The target was a phosphatidic acid phosphatase type 2/haloperoxidase domain-containing protein from the FCB group, or possibly one domain of it.

Target sequence: MRRILGYVVVGTLACSGQLSAQRSSTDNVELSGDILATALPAAALASTLIWKDDQRATLQFAMTTVTSFAVTHVLKRVVDKPRPNGGDHAWPSGHTSSAFSGAAFLQIRHGWRVGVPAYLLAGYVGWTRAYVDAHDYWDVLGGTIVGIGSAYLFAKPYDPNRIAVSLGKRDEAYSMEVSFRF

Starting binder sequence: GVEVTAELEVDEDGPTFTGKMRMKGLSKKQRKQLDKLYDKYKDIFEKQQKKLAKKAKEKGGKYSEEDVEDQFFTFSLIMEFLFKVMMILLAN

Backbone model:
């Protein structure tokens, strides 16, 4: 009980903006990212159970989640990229892939009124990973792609114009442009 | 260095997200490796996009299980390319 109350007090102070760049402020940011990385997929699952008698939607969510998790963890082990904080298995970000798979599923199923706030929260989750040095923005980008891609594989009809990739090379600079039509 | 930008565009067909990555200040070794990678994957991406557009035209936009397989292949090509780019950048 004392530890739970202590976390609530610290979390409240951090939310009030009373903490500067101290450790307790960093701990609250990390916690909020952890919560949202779970809450977004949980909300997506709940929406399949409450919204209509449609077992197909629950299956689509399950396939989305399994695919996002499997691709993320296979890539983590194959790539074995170091983290900014000195850890391993950085790419792609698991928090980010989880958050974006939930957000994309919610957007596909419930439209942009739900999708806009869901994507904003997922973007915040990605930022929290860079903020706490658990990942760099390469890892966040990888997680975003895995999460959204997994949802669109199973929850939305195929569109051949959905993803466009353009590669460019000019003046010793290399570019990649990826366009995604929601 | 690496520059990343993101753009969101909304038109009559809905929102389109565009992520842009630009790599500059690369070593001669990195540039040589990226030249080979870009030459290979530019052709692969163009062929895949043309294949998907042709199939969509022939099917009148109807979805099938073969389309899931093609979609999964496109996704895997993007991930493979990003992985190889990242390995070239981190090899130093």
């Amino acid at each position: 009980m004392r530890r739970i109350l202590g976390y609530v007090v610290v979390g409240t102070l951090a939310c009030s903006g009373q903490l500067s760049a101290q450790r307790s402020s960093t701990d609250n940011v990390e916690l909020s990212g952890d919560i949202l990385a779970t809450a977004l997929p949980a909300a997506a699952l709940a929406s399949t159970l409450i919204w209509k008698d449609d077992q197909r939607a629950t299956l689509q969510f399950a396939m989305t989640t399994v695919t996002s998790f499997a691709v993320t963890h296979v890539l983590k082990r194959v790539v074995d990229k170091p983290r900014p904080n000195g850890g391993d298995h950085a790419w792609p970000s698991g928090h980010t892939s989880s958050a974006f798979s939930g957000a994309a599923f919610l957007q596909i199923r419930h439209g942009w009124r739900v999708g806009v706030p869901a994507y904003l929260l997922a973007g915040y989750v990605g930022w929290t990973r860079a903020y706490v040095d658990a990942h760099d923005y390469w890892d966040v980008l990888g997680g975003t792609i895995v999460g959204i891609g997994s949802a669109y594989l199973f929850a939305k009809p195929y569109d051949p114009n959905r993803i466009a990739v353009s590669l460019g090379k000019r003046d010793e600079a290399y570019s990649m442009e990826v366009s995604f039509r929601f | 260095g690496v520059e990343v930008t993101a753009e969101l565009e909304v038109d009559e067909d809905g929102p389109t997200f565009t992520g842009k990555m630009r790599m500059k200040g690369l070593s001669k070794k990195q540039r040589k490796q990226l030249d080979k990678l870009y030459d290979k994957y530019k052709d692969i991406f163009e062929k895949q996009q043309k294949k998907l557009a042709k199939k969509a035209k022939e099917k009148g936009g109807k979805y099938s299980e073969e389309d899931v397989e093609d979609q999964f292949f496109t996704f895997s090509l993007i991930m493979e390319f990003l992985f190889k780019v990242m390995m070239i950048l981190l090899a130093n």

All structures and binding changes here were computational predictions, not laboratory measurements.

Trial 1 gave the starting binder, the first reference, serine in place of Leu26, lysine in place of Leu82 and tryptophan in place of Phe83. Predicted binding was weaker, with no reliable pose. Leu26, in a loop, had rested on target Tyr174, while Leu82 and Phe83, in the second helix, had met target Met176 and Val78/Val79, respectively. Making either leucine polar may have cost hydrophobic contact.

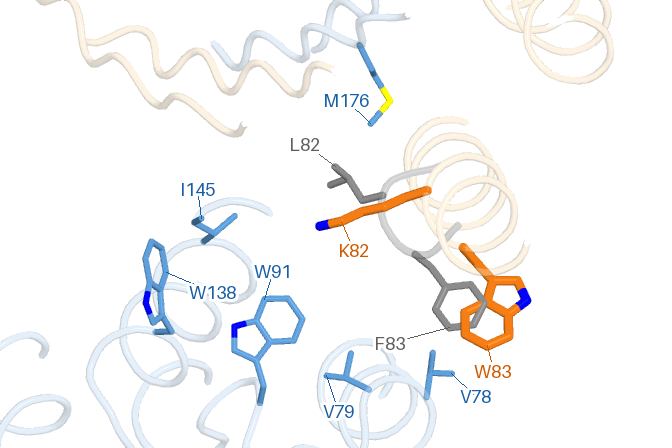
Tryptophan in place of Phe83 and lysine in place of Leu82 near target Val78, Val79 and Met176, with old side chains gray, new ones orange and target residues blue. Each close-up shows one of several predicted models, with close polar atoms joined by dashes; the text counts only contacts that most of the models share.

Trial 2 put glutamine in place of Arg31, phenylalanine in place of Tyr38 and glutamate in place of Phe83. Predicted binding was stronger, and this became the reference. In the first helix, Gln31 kept the backbone hydrogen bond to target Tyr174. Phe38 lost tyrosine's hydrogen bond to the target's Ser175 backbone but still lay against Leu167, Tyr174 and Ser175. Glu83 stayed on the target's valines, and binder Leu82 reached target Trp138. That added hydrophobic contact may have helped, though no single mutation could be credited.

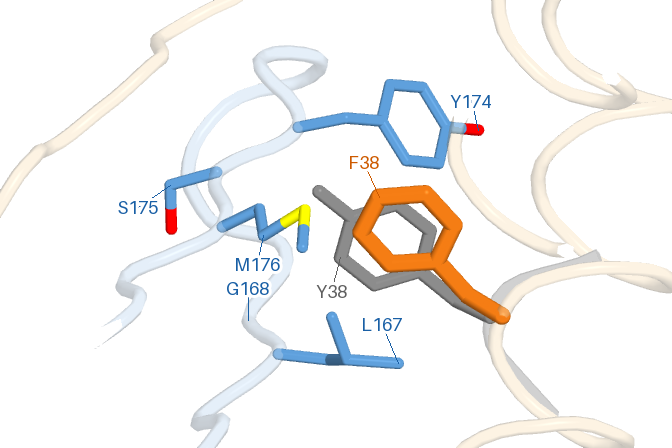
Phenylalanine in place of Tyr38 near target Leu167, Tyr174 and Ser175.

With methionine in place of Leu8 and isoleucine in place of Gly19, trial 3 had much weaker predicted binding and no dependable placement. Leu8 had only grazed target Gly6, but Gly19, in the binder's second strand, had shared a backbone hydrogen bond with target Val178. A branched side chain may have crowded that strand pairing.

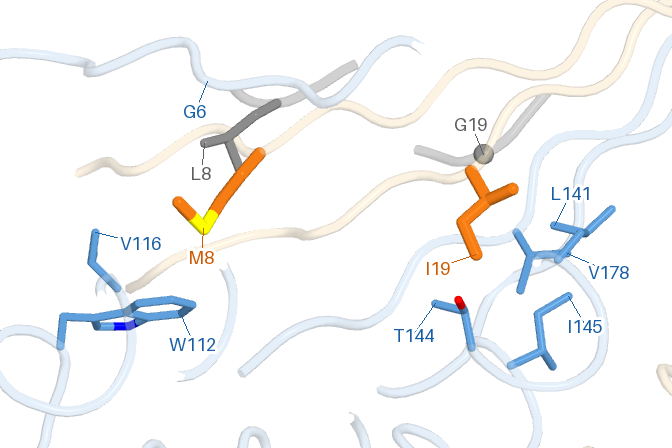
Isoleucine in place of Gly19 and methionine in place of Leu8, with target Val178 and Gly6.

Trial 4 combined serine in place of Lys42, aspartate in place of Gln71 and glutamine in place of Met87. Predicted binding became much weaker, and the complex was uncertain. Lys42 and Met87 had hardly met the target, whereas Gln71, in the second helix, had leaned on its Tyr158. A shorter, charged side chain perhaps suited that aromatic neighbor poorly.

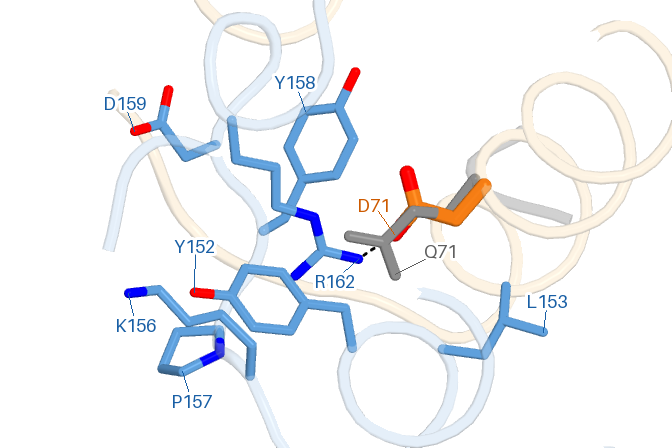
Aspartate in place of Gln71 near target Leu153 and Tyr158.

Serine in place of Thr16 and arginine in place of Lys20, both in the second strand, left predicted binding about the same in trial 5. Position 16 remained marginal, and Arg20 preserved the positive charge and the salt bridge to target Glu177. Binder Leu82 lost target Trp138 without evident cost. Neither mutation was kept.

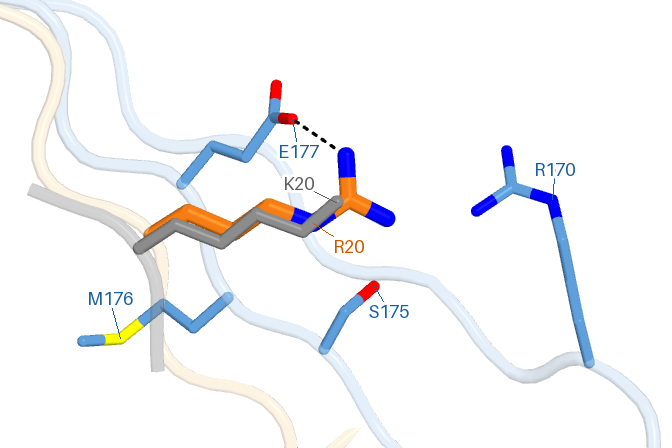
Arginine in place of Lys20 beside target Glu177.

In trial 6, asparagine in place of Pro15 and leucine in place of Phe17 made predicted binding weaker, leaving the pose unresolved. Both original residues had hydrogen-bonded to the target's backbone and touched its Phe182, and Pro15 had also met its Trp112. Polar, flexible asparagine may have been a poor substitute between those rings.

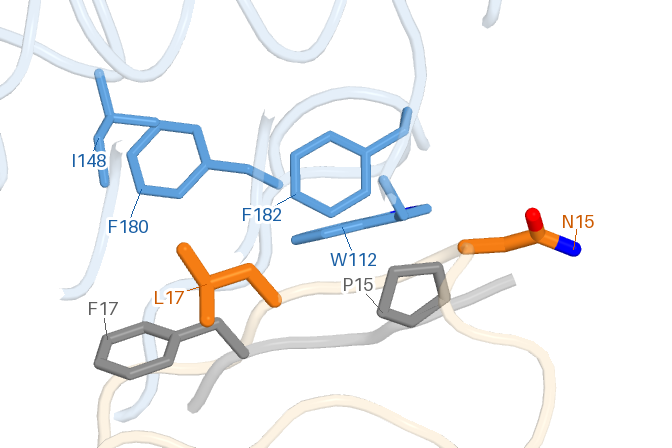
Asparagine in place of Pro15 and leucine in place of Phe17 near target Trp112 and Phe182.

Trial 7 used proline in place of Ala6 and alanine in place of Pro15. Predicted binding was again weaker, without a trustworthy pose. Ala6 had only brushed the target, but proline lacks an amide hydrogen and could have disrupted the binder's first strand. Alanine also offered target Trp112 and Phe182 less surface than Pro15 had.

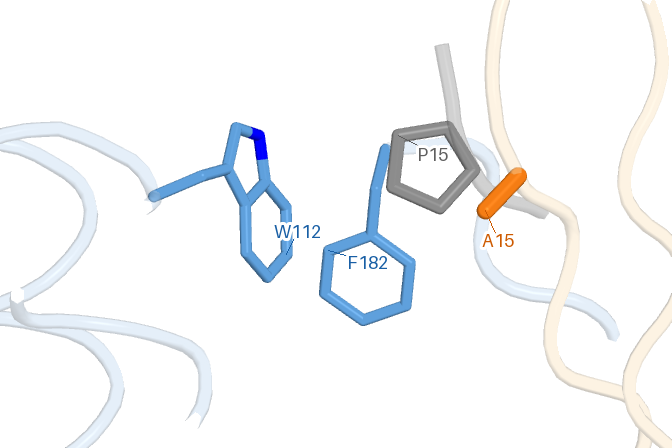
Alanine in place of Pro15 beside target Trp112 and Phe182.

Trial 8, with glycine in place of Met23 and glutamate in place of Asp35, gave weaker predicted binding and no settled complex. Met23 had paired with target Tyr174 through the backbone and lain against it. Asp35, in the first helix, had hydrogen-bonded to that tyrosine and formed a salt bridge with target Lys169. Glycine may have loosened the strand, or the longer acid may have misaligned those bonds.

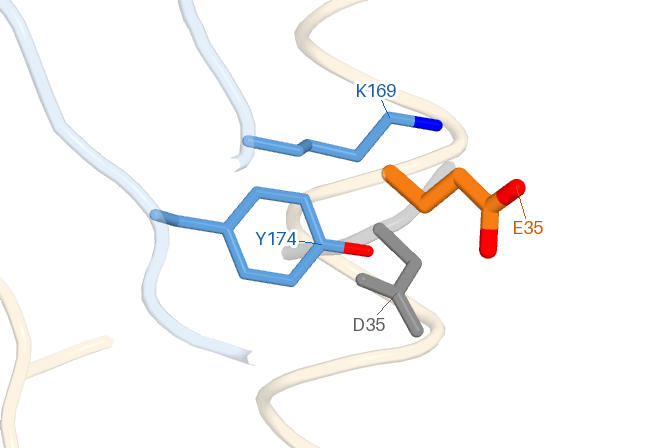
Glutamate in place of Asp35 near target Lys169 and Tyr174.

Trial 9 introduced asparagine in place of Asp11, tryptophan in place of Asp67 and leucine in place of Phe75. Predicted binding was much weaker, and the binder could not be placed reliably. Asp11 had had no consistent contact, and Asp67 had touched target Tyr158. Phe75, in the second helix, had covered target Ile145, Val146, Gly149 and Leu153, a hydrophobic patch that leucine might fill less well.

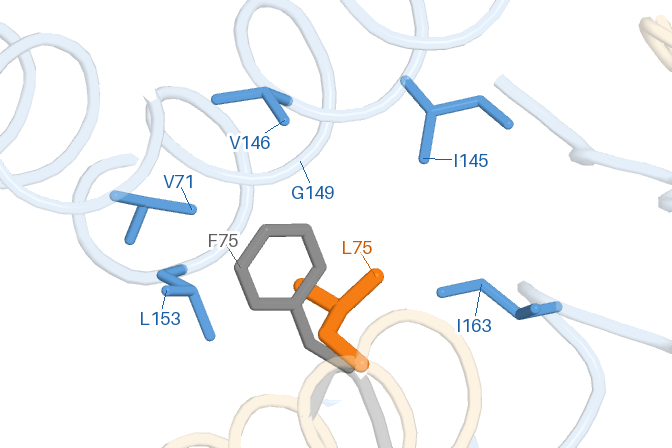
Leucine in place of Phe75, overlaid on the reference pose, near target Ile145, Val146, Gly149 and Leu153.

Valine in place of Leu8 and methionine in place of Phe38 made little difference to predicted binding in trial 10, so the reference stayed. Val8 had no lasting target contact. Met38 held on to target Leu167 and Tyr174 and traded Ser175 for Gly168, suggesting that a large nonpolar side chain sufficed there.

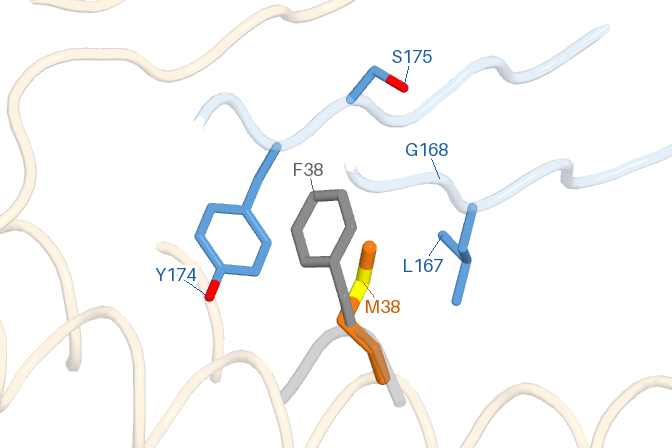
Methionine in place of Phe38 near target Leu167, Gly168 and Tyr174.

Trial 11 placed arginine in place of Val10 and methionine in place of Phe75. Predicted binding was weaker, and the binder shifted. Position 10 made no stable contact either way. Met75 kept target Leu153 but left Ile145, Val146 and Gly149 for Thr67 and Ile163. Despite new contacts along the second helix, binder Pro15 and Met21 lost target Trp112 and Trp138, respectively. The phenyl ring may have helped fix the pose.

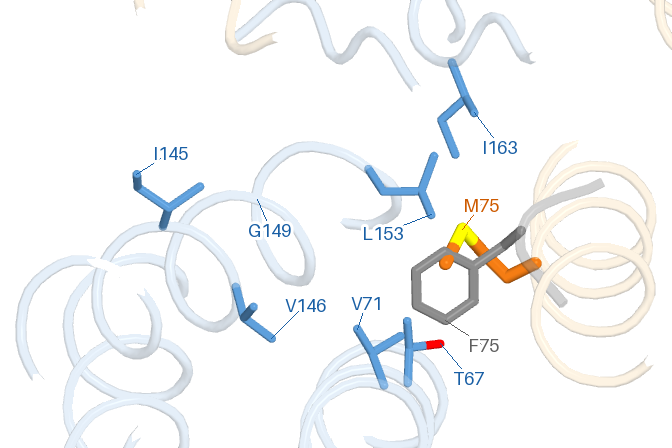
Methionine in place of Phe75 near target Thr67, Gly149, Leu153 and Ile163.

With leucine in place of Phe17 and proline in place of Leu52, trial 12 showed much stronger predicted binding and became the reference. Leu17 kept the backbone hydrogen bond to target Phe180 but lost Phe182, and Pro52 gave up its loop's contacts with target Tyr158 and Pro160. Elsewhere a few contacts disappeared, while binder Met23 reached target Ser175, and binder Gln49 met target Ala164 and hydrogen-bonded to the Val165 backbone. Proline may have reshaped the loop favorably, but its effect was not isolated. Leu17 had also appeared in trial 6, which pointed to Asn15 as the likelier problem there.

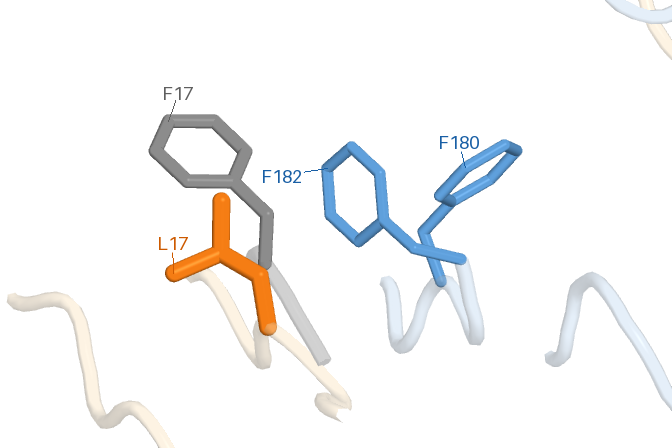
Leucine in place of Phe17 near target Phe180 and Phe182.

Trial 13 brought phenylalanine in place of Pro15, glutamine in place of Lys42 and tyrosine in place of Phe72. Predicted binding was much weaker, with no credible pose. Lys42 had been peripheral, and Phe72 had rested on target Leu153, where a hydroxyl might be unwelcome. Small, polar and aromatic replacements for Pro15 had now all accompanied losses, hinting that proline's shape mattered, though none was tested alone.

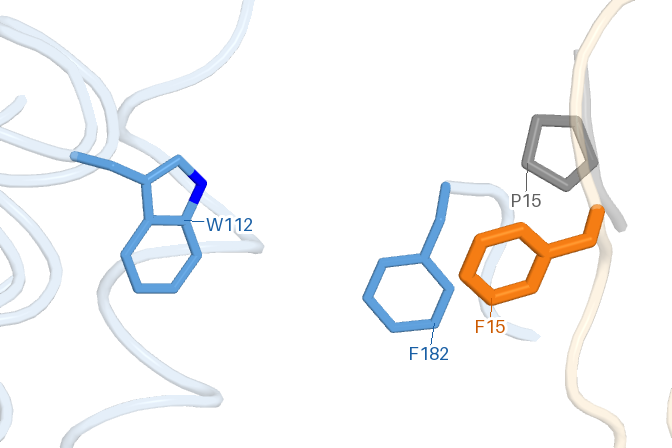
Phenylalanine in place of Pro15 beside target Trp112 and Phe182.

In trial 14, proline in place of Thr16 and methionine in place of Gln31 produced much weaker predicted binding and an uncertain complex. Thr16 had touched target Arg181, and Gln31 target Glu172 and Tyr174. Serine had been tolerated at position 16, so proline may have distorted the paired strand, although Met31 could have contributed.

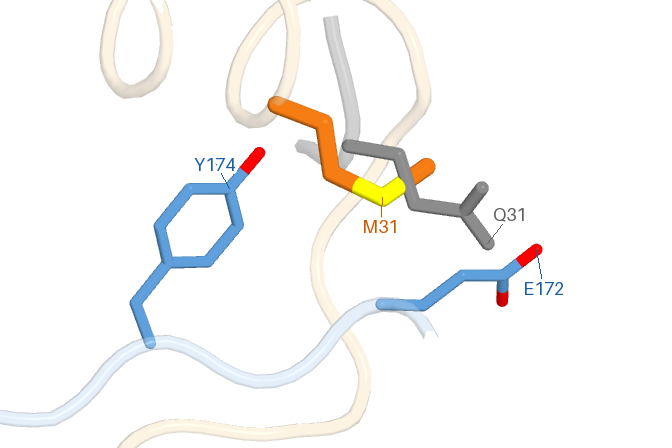
Methionine in place of Gln31 near target Glu172 and Tyr174.

Trial 15 had isoleucine in place of Leu17 and leucine in place of Phe45. Predicted binding was much weaker. Ile17 kept the bond to target Phe180 and added contact with Phe182, while Leu45, in the first helix, still met target Val165 and Leu167. Other contacts came and went, without clearly explaining so large a drop.

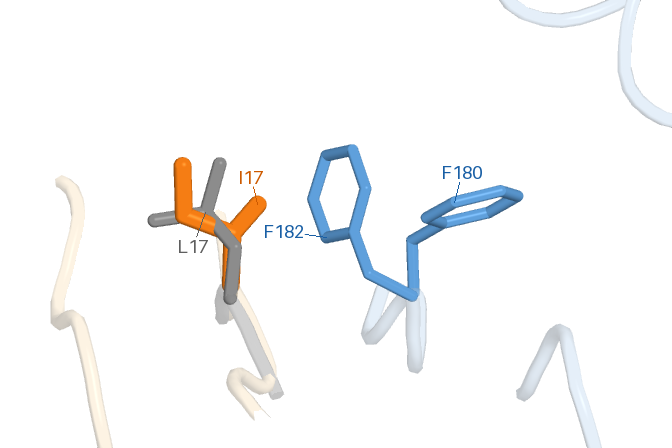
Isoleucine in place of Leu17 near target Phe180 and Phe182.

The best design was that of trial 12, carrying Leu17, Gln31, Phe38, Pro52 and Glu83. It had a confidently modelled interface and much stronger predicted binding than the start.

Final binder sequence: GVEVTAELEVDEDGPTLTGKMRMKGLSKKQQKQLDKLFDKYKDIFEKQQKKPAKKAKEKGGKYSEEDVEDQFFTFSLIMEFLEKVMMILLAN

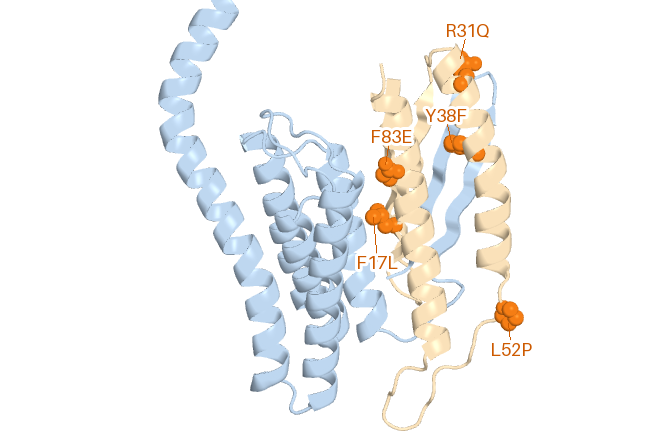
The final complex, with the target pale blue, the binder pale orange and side chains that differ from the start as orange spheres.

The predictions favored a binder strand, residues 15 to 23, paired with target Tyr174 through Phe182, with proline at 15, glycine at 19 and a positive side chain at 20 facing target Glu177. Around target Tyr174 and Leu167, they favored nonpolar side chains at binder positions 23, 26 and 38, phenylalanine at 45, and aspartate at 35 to meet target Lys169. The second helix did best with Gln71 by target Tyr158, phenylalanine at 72 and 75 near target Leu153 and Gly149, and leucine at 82 by target Trp138. Leucine at 17 and proline at 52 were favored as a pair. Changes to avoid included replacing Pro15 or Phe75, adding bulk at 19, putting proline inside a strand and making hydrophobic contacts polar, with Glu83 an exception. All these preferences were inferred from mutations made in combination.